A tyrosine in a loop is the most distinctive feature of this site: an aromatic ring with a polar hydroxyl, set among lysines and an arginine, with a proline and a leucine close by. It belongs to a DUF5666 domain-containing protein from an Acidobacteriota bacterium, and the sequence used here may be only one domain of that protein. The binder is a minibinder, a 75-residue chain that folds into three helices.

Target sequence: MKRTFATILGAGVLVIGTVPASAHHSAAAYDRDANVDLTGTIREFQYTNPHSWLFVQVVDKTGQTVDWGFEAEGPSTLLRAGIKVSLLKPGEKVTVKGHPLKDGRPAAILVSVTKADGSVLSSDPALRRGPGGTPVDAP

Starting binder sequence: SRLERFEKQLEKELKKLEKKVKKVTEEGMEKLYSFHDDMQSAVKDVLSHEEFNKYMEVLEDKMELFIEKLQKQQQ

Predicted complex (target, then binder):
């Protein structure tokens, strides 16, 4: 009787295979030794807990638009790093660095965002820059 | 409007915070960050991502003005 229910949960193996979204929040899914450096236009910034998401439309060499998702910390952690919600608006052109997923899907852990004025947003204080690429003090 | 009510609530809560935070210190900043968390929690479940960002922008703008005011008072 309970074994019949376990057979239905055997379909849960397919759920595990489809739960890559959960795996996107796992550090193990990302390749911390790999880097992407992508220029595109912000489509959306989801300022949420436990992770914020920056979605950037990137036009590849073939002219196709690829929607990249960059996983970041939640609003409190981002604010402590000087990253206010107003700094990442839809339509802005940015260059984004991150550690990509191992499986090749267009998502990465956010490392830094370079804005058009040359300022750099990052949770890493050593990467932060003001307009024109000028150094900034720690927050 | 709902945003106007949020702004009024935010002003009331900032007045309470003024009693606890008089200077820009590590302790004062931690209270400001905790305030940000509290105000965020008040709105998170009823808004679209776009609307939530608008509320958070208002919150963060007023917090910045609050900090600037404290910094000017410290010289």
């Amino acid at each position: 009787m309970k074994r019949t229910f376990a057979t239905i949960l055997g379909a849960g193996v397919l759920v595990i295979g489809t739960v890559p979204a959960s795996a996107h929040h796992s550090a193990a899914a990302y390749d911390r030794d790999a880097n992407v450096d992508l220029t595109g236009t912000i489509r959306e910034f989801q300022y949420t807990n436990p992770h914020s998401w920056l979605f950037v439309q990137v036009v590849d060499k073939t002219g196709q638009t690829v929607d990249w998702g960059f996983e970041a910390e939640g609003p409190s952690t981002l604010l402590r790093a000087g990253i206010k919600v107003s700094l990442l608006k839809p339509g802005e052109k940015v260059t984004v660095k991150g550690h990509p997923l191992k499986d090749g899907r267009p998502a990465a852990i956010l490392v830094s965002v370079t804005k058009a004025d040359g300022s750099v947003l990052s949770s890493d204080p050593a990467l932060r820059r003001g307009p024109g690429g000028t150094p900034v003090d720690a927050p | 409007s709902r945003l106007e009510r949020f702004e009024k609530q935010l002003e009331k809560e900032l007045k309470k915070l003024e009693k606890k935070v008089k200077k820009v210190t590590e302790e004062g900043m931690e209270k400001l960050y905790s305030f940000h968390d509290d105000m965020q929690s008040a709105v998170k479940d009823v808004l679209s991502h776009e609307e939530f960002n608008k509320y958070m922008e208002v919150l963060e703008d007023k917090m910045e003005l609050f900090i600037e005011k404290l910094q000017k008072q410290q010289q």

The tyrosine is Tyr47 of the target. Around it lie the target's Pro75, Ser76, Leu79 and Arg80 on a helix, and Lys84, Val85, Ser86 and Lys89 further along the chain. The starting binder meets this surface mostly with its second and third helices. On helix 2, Glu30 forms a salt bridge with Arg80, Tyr33 lies against Leu79 and Arg80, His36 sits on Pro75 and Leu79, Asp37 hydrogen-bonds to Ser76, and Gln40 hydrogen-bonds to Asn49. On helix 3, Phe52 and Met56 rest on Tyr47, Glu57 pairs with Lys89, Glu60 reaches both Tyr47 and Lys84, and Glu64 pairs with Lys84.

Structures and outcomes alike are computed, not measured: the effects described here are likely, but no experiment has confirmed them. Each trial below changes the incumbent, the best design so far, and is compared with it.

The first trial combines E30L on helix 2 with E60L on helix 3. In the incumbent, Glu30 holds its salt bridge with the target's Arg80. Glu60 hydrogen-bonds to Tyr47 and to the backbone of Val85, and also lies against Tyr47, Leu79 and Lys84. The double mutant is expected to be a much weaker binder, so the starting design remains the incumbent. The model finds no reliable placement for it, so no new contacts can be read. A likely reason is that leucine brings neither charge nor hydrogen bonding to a basic, polar part of the target.

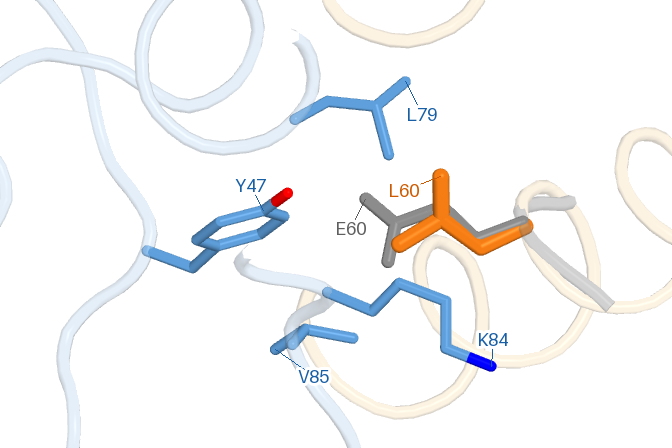
Close-up of E60L laid onto the earlier design's pose, with the old side chain in gray, the new one in orange, and the target's Tyr47, Leu79, Lys84 and Val85 in blue. Each close-up shows one of several predicted models, with close polar atoms joined by dashes; the text goes by what most predictions agree on, which may be fewer bonds.

The second trial pairs Y33E on helix 2 with E57Q on helix 3. Tyr33 covers the target's Leu79 and Arg80, while Glu57 touches Ser86 and forms a salt bridge with Lys89. Together these mutations are expected to hurt binding badly, and the incumbent stays. Again the predicted complex is too uncertain to show what the new side chains do. Glu33 could in principle attract Arg80, so charge alone is a poor explanation there; the loss of the aromatic ring may matter more.

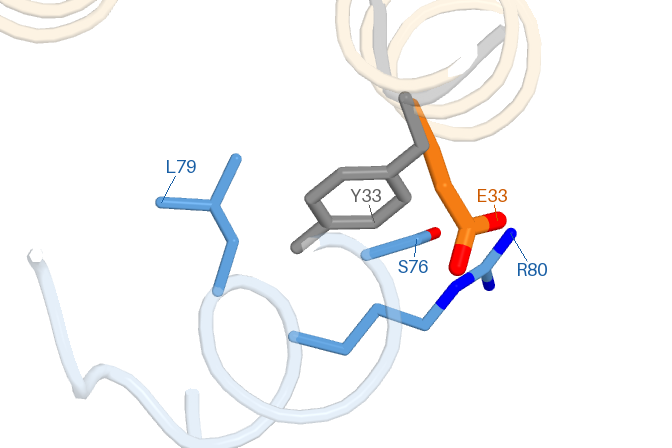
Close-up of Y33E laid onto the earlier design's pose, with the target's Ser76, Leu79 and Arg80.

Y33P comes next, together with F52M on helix 3, where Phe52 rests on the target's Tyr47. This variant, too, is expected to be a much weaker binder, and it is not carried forward. Pro33 still touches Arg80 but no longer Leu79, and Met52 has only a marginal contact with Tyr47. Elsewhere, the salt bridge between Glu30 and Arg80 disappears, and Gln40 trades its contact with Pro75 for a hydrogen bond to the backbone of Tyr47. Proline fits poorly inside a helix, which probably disturbs this stretch of helix 2, though the share owed to F52M is unknown.

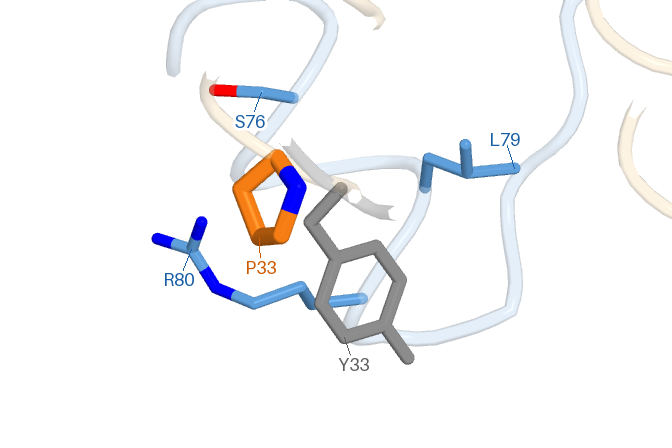
Close-up of Y33P, with the target's Ser76, Leu79 and Arg80.

The fourth trial changes neighbors on helix 2, H36N and D37Y. His36 lies on the target's Pro75 and Leu79, and Asp37 hydrogen-bonds to Ser76. The predicted loss of binding is large, and the incumbent holds its place. The model gives no dependable view of the new contacts. One plausible cause is size: tyrosine is far bulkier than the aspartate it replaces beside the small Ser76.

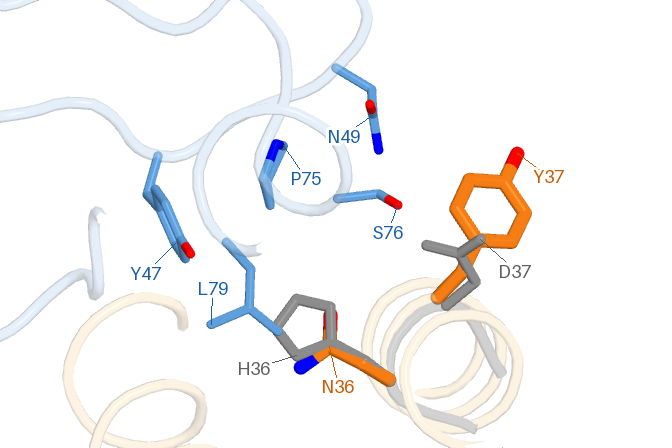
Close-up of H36N and D37Y laid onto the earlier design's pose, with the target's Tyr47, Asn49, Pro75, Ser76 and Leu79.

The fifth trial makes two conservative changes on helix 3, F52Y and E60D. Phe52 rests on Tyr47; Glu60 has the hydrogen bonds to Tyr47 and the Val85 backbone described above, plus its contacts with Tyr47, Leu79 and Lys84. This pair is expected to be a stronger binder, and it becomes the new incumbent. Asp60 keeps all of those interactions, while Tyr52 now hydrogen-bonds to the backbone of Tyr47. His36 also gains contact with Ser76, Glu57 with Val85, and Met63 with Leu79. On the other side of the ledger, Gln40 leaves Pro75, His49 leaves Gln46, and Asn53 loses a hydrogen bond to the backbone of Phe45. The hydroxyl that tyrosine adds may help at position 52, but the trial does not separate the two mutations.

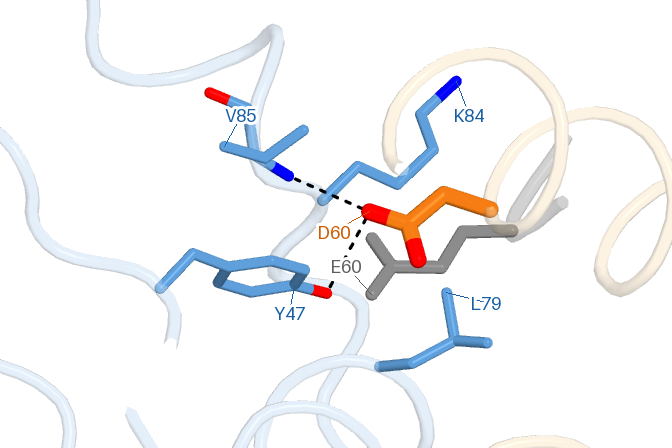
Close-up of E60D, with the old binder laid onto the new pose and the target's Tyr47, Leu79, Lys84 and Val85.

With Tyr52 and Asp60 in place, the next trial tests Y33K and E57N. Tyr33 now touches Ser76 as well as Leu79 and Arg80, and Glu57 lies on Val85 and Ser86 while keeping its salt bridge with Lys89. The variant is expected to bind much more weakly, and the incumbent is unchanged. Its pose cannot be trusted, so the new contacts are unknown. Lysine, like the glutamate and proline tried before it, lacks the aromatic ring of Tyr33, which is the simplest reading at that position.

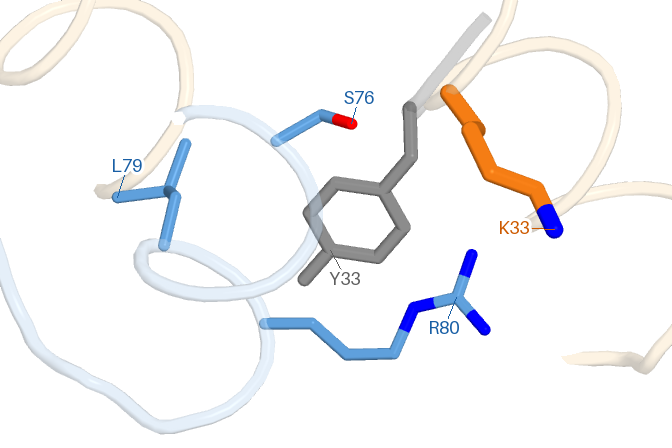
Close-up of Y33K laid onto the earlier design's pose, with the target's Ser76, Leu79 and Arg80.

Position 57 changes again in the seventh trial, this time as E57W, alongside Q40H on helix 2. Gln40 hydrogen-bonds to the target's Asn49, and Glu57 is the partner of Lys89. A much weaker binder is the prediction, and neither mutation is kept. No clear arrangement emerges for His40 or Trp57. Tryptophan is large and uncharged, so it cannot replace the salt bridge with Lys89; that may be part of the cost.

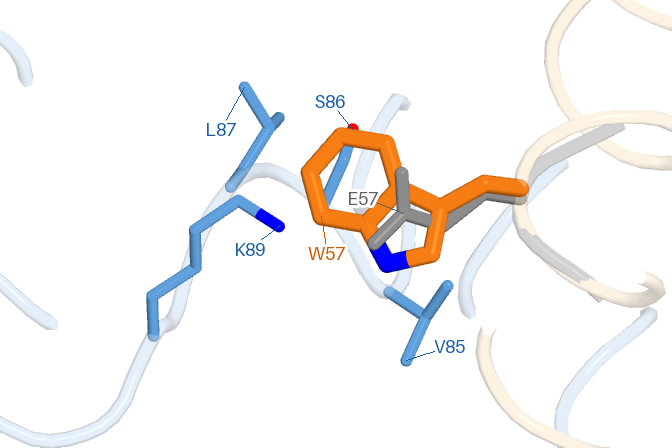
Close-up of E57W laid onto the earlier design's pose, with the target's Val85, Ser86, Leu87 and Lys89.

The eighth trial introduces D37Q on helix 2 and S48M in the loop before helix 3. Asp37 hydrogen-bonds to Ser76, whereas Ser48 has no lasting contact with the target. Here too the mutations are expected to hurt strongly, and the incumbent stays. Gln37 only grazes Asn49 and Ser76, and Met48 finds no stable partner. There are gains elsewhere: Phe6 meets the target's Leu9, Gln40 returns to Pro75, and Tyr52 lies on Tyr47. They evidently do not compensate in the prediction, perhaps because the hydrogen bond from Asp37 is gone.

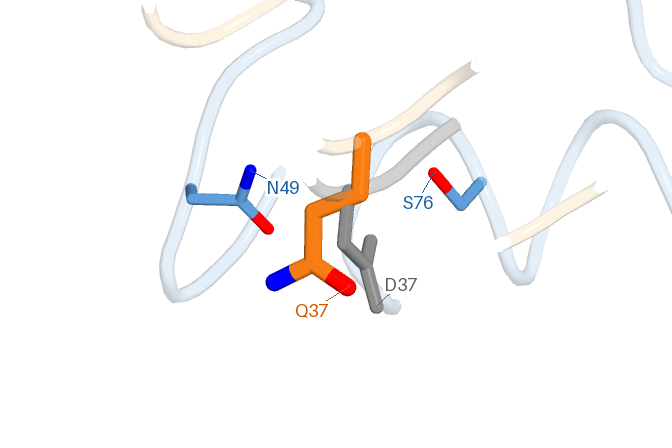
Close-up of D37Q, with the target's Asn49 and Ser76.

Next come M39V on helix 2 and D60Y on helix 3. Met39 touches Met1 and Phe5 near the start of the target chain, and Asp60 serves Tyr47, Leu79, Lys84 and the Val85 backbone. The pair is expected to be a far weaker binder than the incumbent, which is retained. The modelled complex is not firm enough to describe new contacts. Tyrosine at 60 is bulkier than aspartate and carries no negative charge to offer Lys84, a likely handicap.

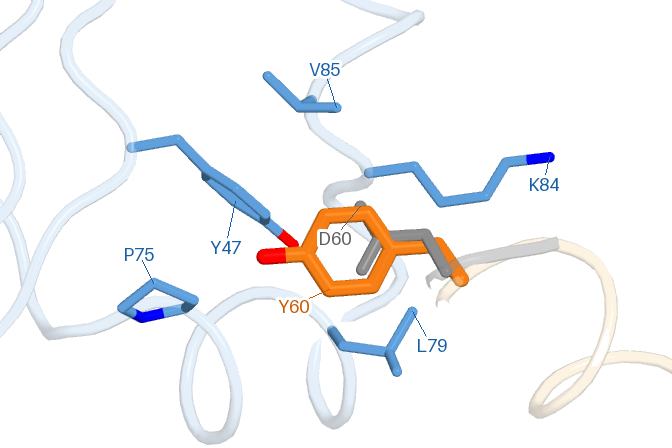
Close-up of D60Y laid onto the earlier design's pose, with the target's Tyr47, Pro75, Leu79, Lys84 and Val85.

The tenth trial moves away from the main site with F6R on helix 1 and F35R on helix 2. Phe6 lies against the target's Phe5, and Phe35 against its Met1. The double mutant is expected to be a weaker binder, and the incumbent remains. Neither arginine settles on the target, and the whole pose shifts. Swapping greasy rings for charged side chains probably gives up hydrophobic contact.

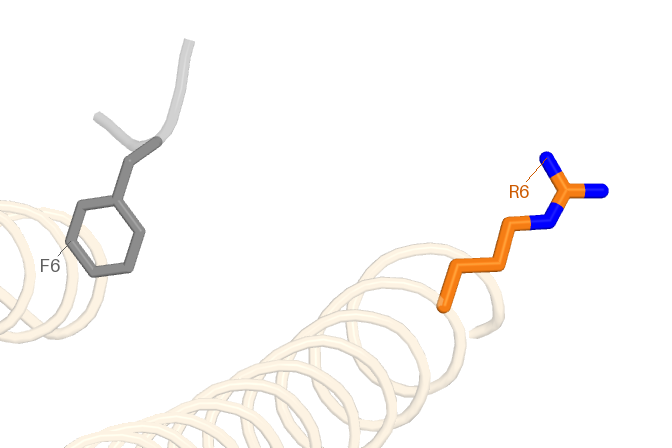
Close-up of F6R, with the old binder laid onto the new pose and no target residue close enough to be drawn.

R2K and E13L, both on helix 1, follow. Arg2 touches the target's Ile8 and Leu9 and hydrogen-bonds to the backbone of Leu9; Glu13 touches Phe5. Predicted binding is about the same as the incumbent's, so these mutations are not carried forward. Lys2 and Leu13 both lose their steady contacts with the target. That so little changes suggests these contacts contribute little, although opposing effects could also cancel.

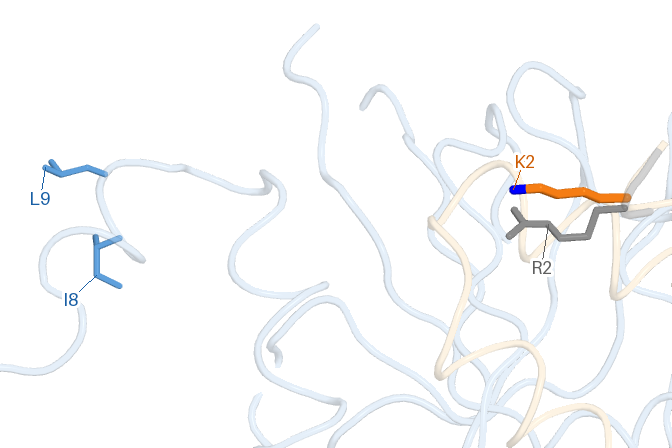
Close-up of R2K, with the target's Ile8 and Leu9.

The twelfth trial returns to helix 3 with N53Q and E57Y. Asn53 has only slight contact with Phe45 and Val85, while Glu57 touches Val85 and Ser86 and pairs with Lys89. The outcome is a much weaker predicted binder, and the incumbent stands. Gln53 actually gains a hydrogen bond to the backbone of Phe45, and Tyr57 still covers Val85 and Ser86. What disappears is the salt bridge with Lys89, which an uncharged tyrosine cannot form, and this is the likeliest reason.

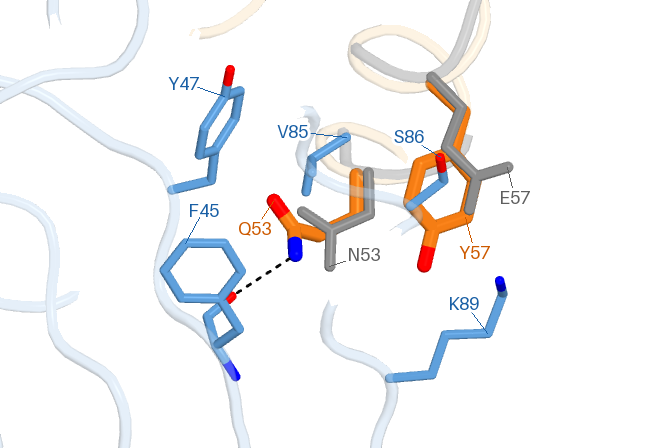
Close-up of E57Y and N53Q, with the target's Phe45, Tyr47, Val85, Ser86 and Lys89.

In the thirteenth trial, Q40I on helix 2 is joined by D45N in the loop that follows. Gln40 hydrogen-bonds to Asn49, and Asp45 has a marginal contact with Val15. The variant is expected to be a weaker binder and is set aside. Ile40 lies on Pro75, and Asn45 only just reaches Leu14. His36 gains a hydrogen bond to Ser76, and the binder's Asp38 gains a salt bridge with the target's Lys2. Isoleucine has no polar group in its side chain with which to keep the hydrogen bond to Asn49, a plausible cost.

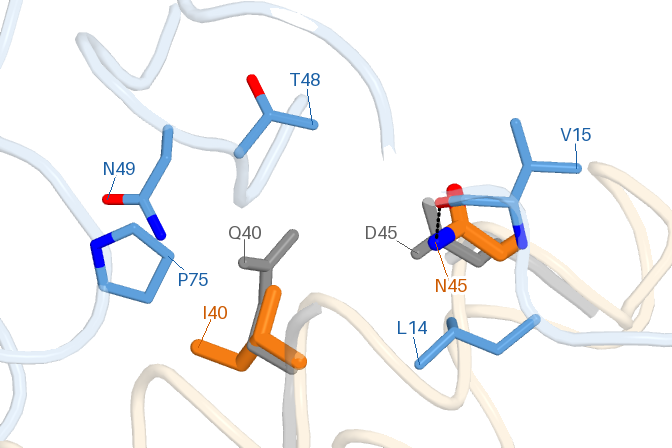
Close-up of Q40I and D45N, with the target's Leu14, Val15, Thr48, Asn49 and Pro75.

D60S and E64Y, a turn apart on helix 3, make up the fourteenth trial. Asp60 has its full set of interactions around Tyr47 and Lys84, and Glu64 forms a salt bridge with Lys84. These mutations are expected to hurt, and the incumbent continues. Ser60 keeps the hydrogen bond to the Val85 backbone and its contacts with Tyr47 and Lys84, but loses the hydrogen bond to Tyr47 and the contact with Leu79. Tyr64 lies on Leu79, Gly82 and Lys84. His36 leaves Ser76 for Tyr47, to which it now hydrogen-bonds, and the backbone of Tyr33 hydrogen-bonds to Ser76. Asp61 meanwhile loses its salt bridge with Lys84. The likely problem is the removal of negative charge near that lysine.

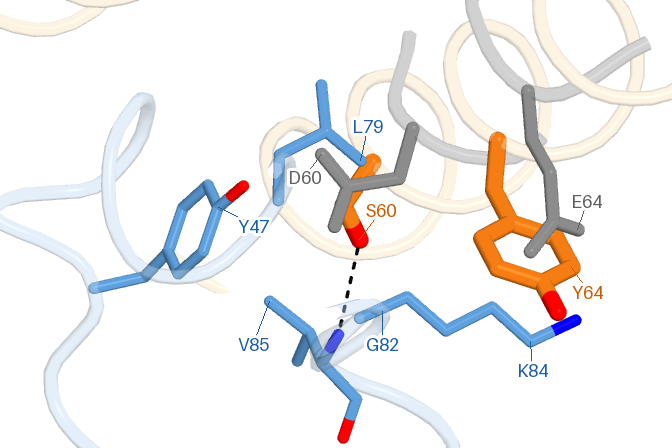
Close-up of D60S and E64Y, with the target's Tyr47, Leu79, Gly82, Lys84 and Val85.

The fifteenth trial combines R2M on helix 1 with E30D on helix 2. Arg2 has the contacts with Ile8 and Leu9 already described, and Glu30 pairs with Arg80. This variant is expected to be a stronger binder, and it takes over as the incumbent. Met2 has no steady target contact, Asp30 preserves the salt bridge with Arg80, and the pose shifts. The contacts do not explain the gain, nor do they show which mutation is responsible.

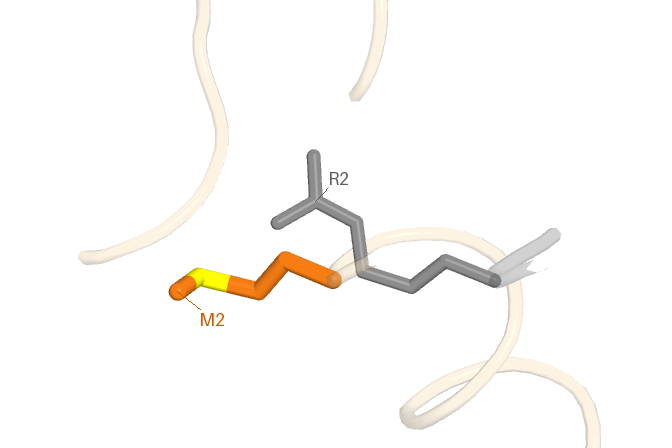
Close-up of R2M, with the old binder laid onto the new pose and no target residue close enough to be drawn.

With Met2 and Asp30 now in the incumbent, the sixteenth trial tests N53V and E57N on helix 3. Asn53 hardly reaches Val85, while Glu57 touches Val85 and Ser86 and pairs with Lys89. The result is expected to be a weaker binder, and the incumbent is kept. Val53 makes no more of Val85 than before, Asn57 has only faint contact with Val85 and Ser86, and the pose shifts, with Gln9 picking up Ile8. Asparagine's lack of charge, and so of a salt bridge with Lys89, is the probable weakness.

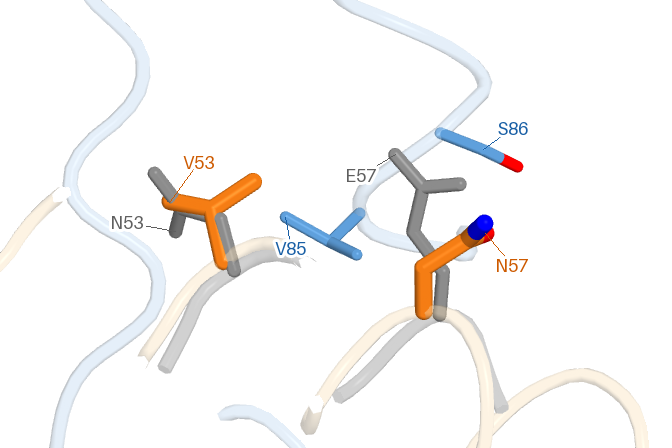
Close-up of E57N and N53V, with the old binder laid onto the new pose and the target's Val85 and Ser86.

The best design overall is therefore the one from the fifteenth trial, carrying R2M, E30D, F52Y and E60D. It is predicted to be a far stronger binder than the starting design, and its interface is modelled with confidence.

Final binder sequence: SMLERFEKQLEKELKKLEKKVKKVTEEGMDKLYSFHDDMQSAVKDVLSHEEYNKYMEVLDDKMELFIEKLQKQQQ

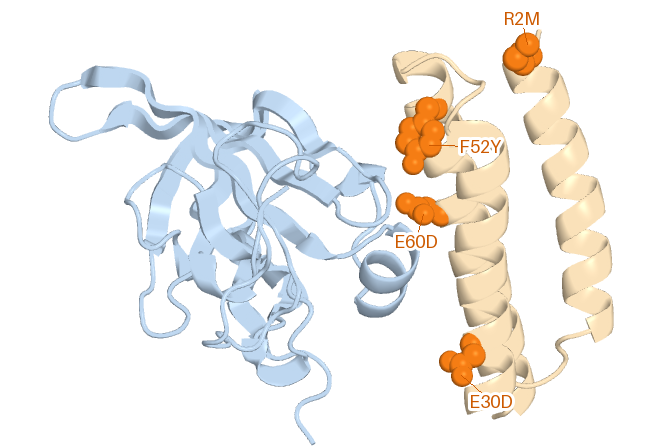
The whole final complex, with the target in pale blue, the binder in pale orange, and the side chains that differ from the start shown as orange spheres.

What this target wants, according to the predictions, is a binder with acidic side chains placed against its basic residues. Position 57 has the most consistent record: glutamine, asparagine, tryptophan and tyrosine all fare worse there than glutamate, which pairs with Lys89, though always alongside a second mutation. At position 60, aspartate is favored and glutamate is workable, while leucine, tyrosine and serine appear in weaker variants. Position 30 also favors an acid facing Arg80. Glu64 and Asp61 both pair with Lys84; tyrosine at 64 appears in a weaker variant, and position 61 is untested.

Between these charges, the predictions favor an aromatic residue at 33, over Ser76, Leu79 and Arg80, and tyrosine at 52, beside Tyr47. Aspartate at 37 suits Ser76, and glutamine at 40 suits Asn49. His36, Met56 and Met63 supply contact around Pro75, Tyr47 and Leu79, but the evidence on them is thin: position 36 changes only once, together with 37, and the other two never change. Position 2 looks tolerant.

The things to avoid are neutral replacements for the acids that face Lys84, Lys89 and Arg80, loss of the ring at 33, proline within helix 2, and arginines in place of Phe6 and Phe35. Because every trial changes two positions at once, each of these lessons is a predicted tendency, and single mutations would be the way to test them.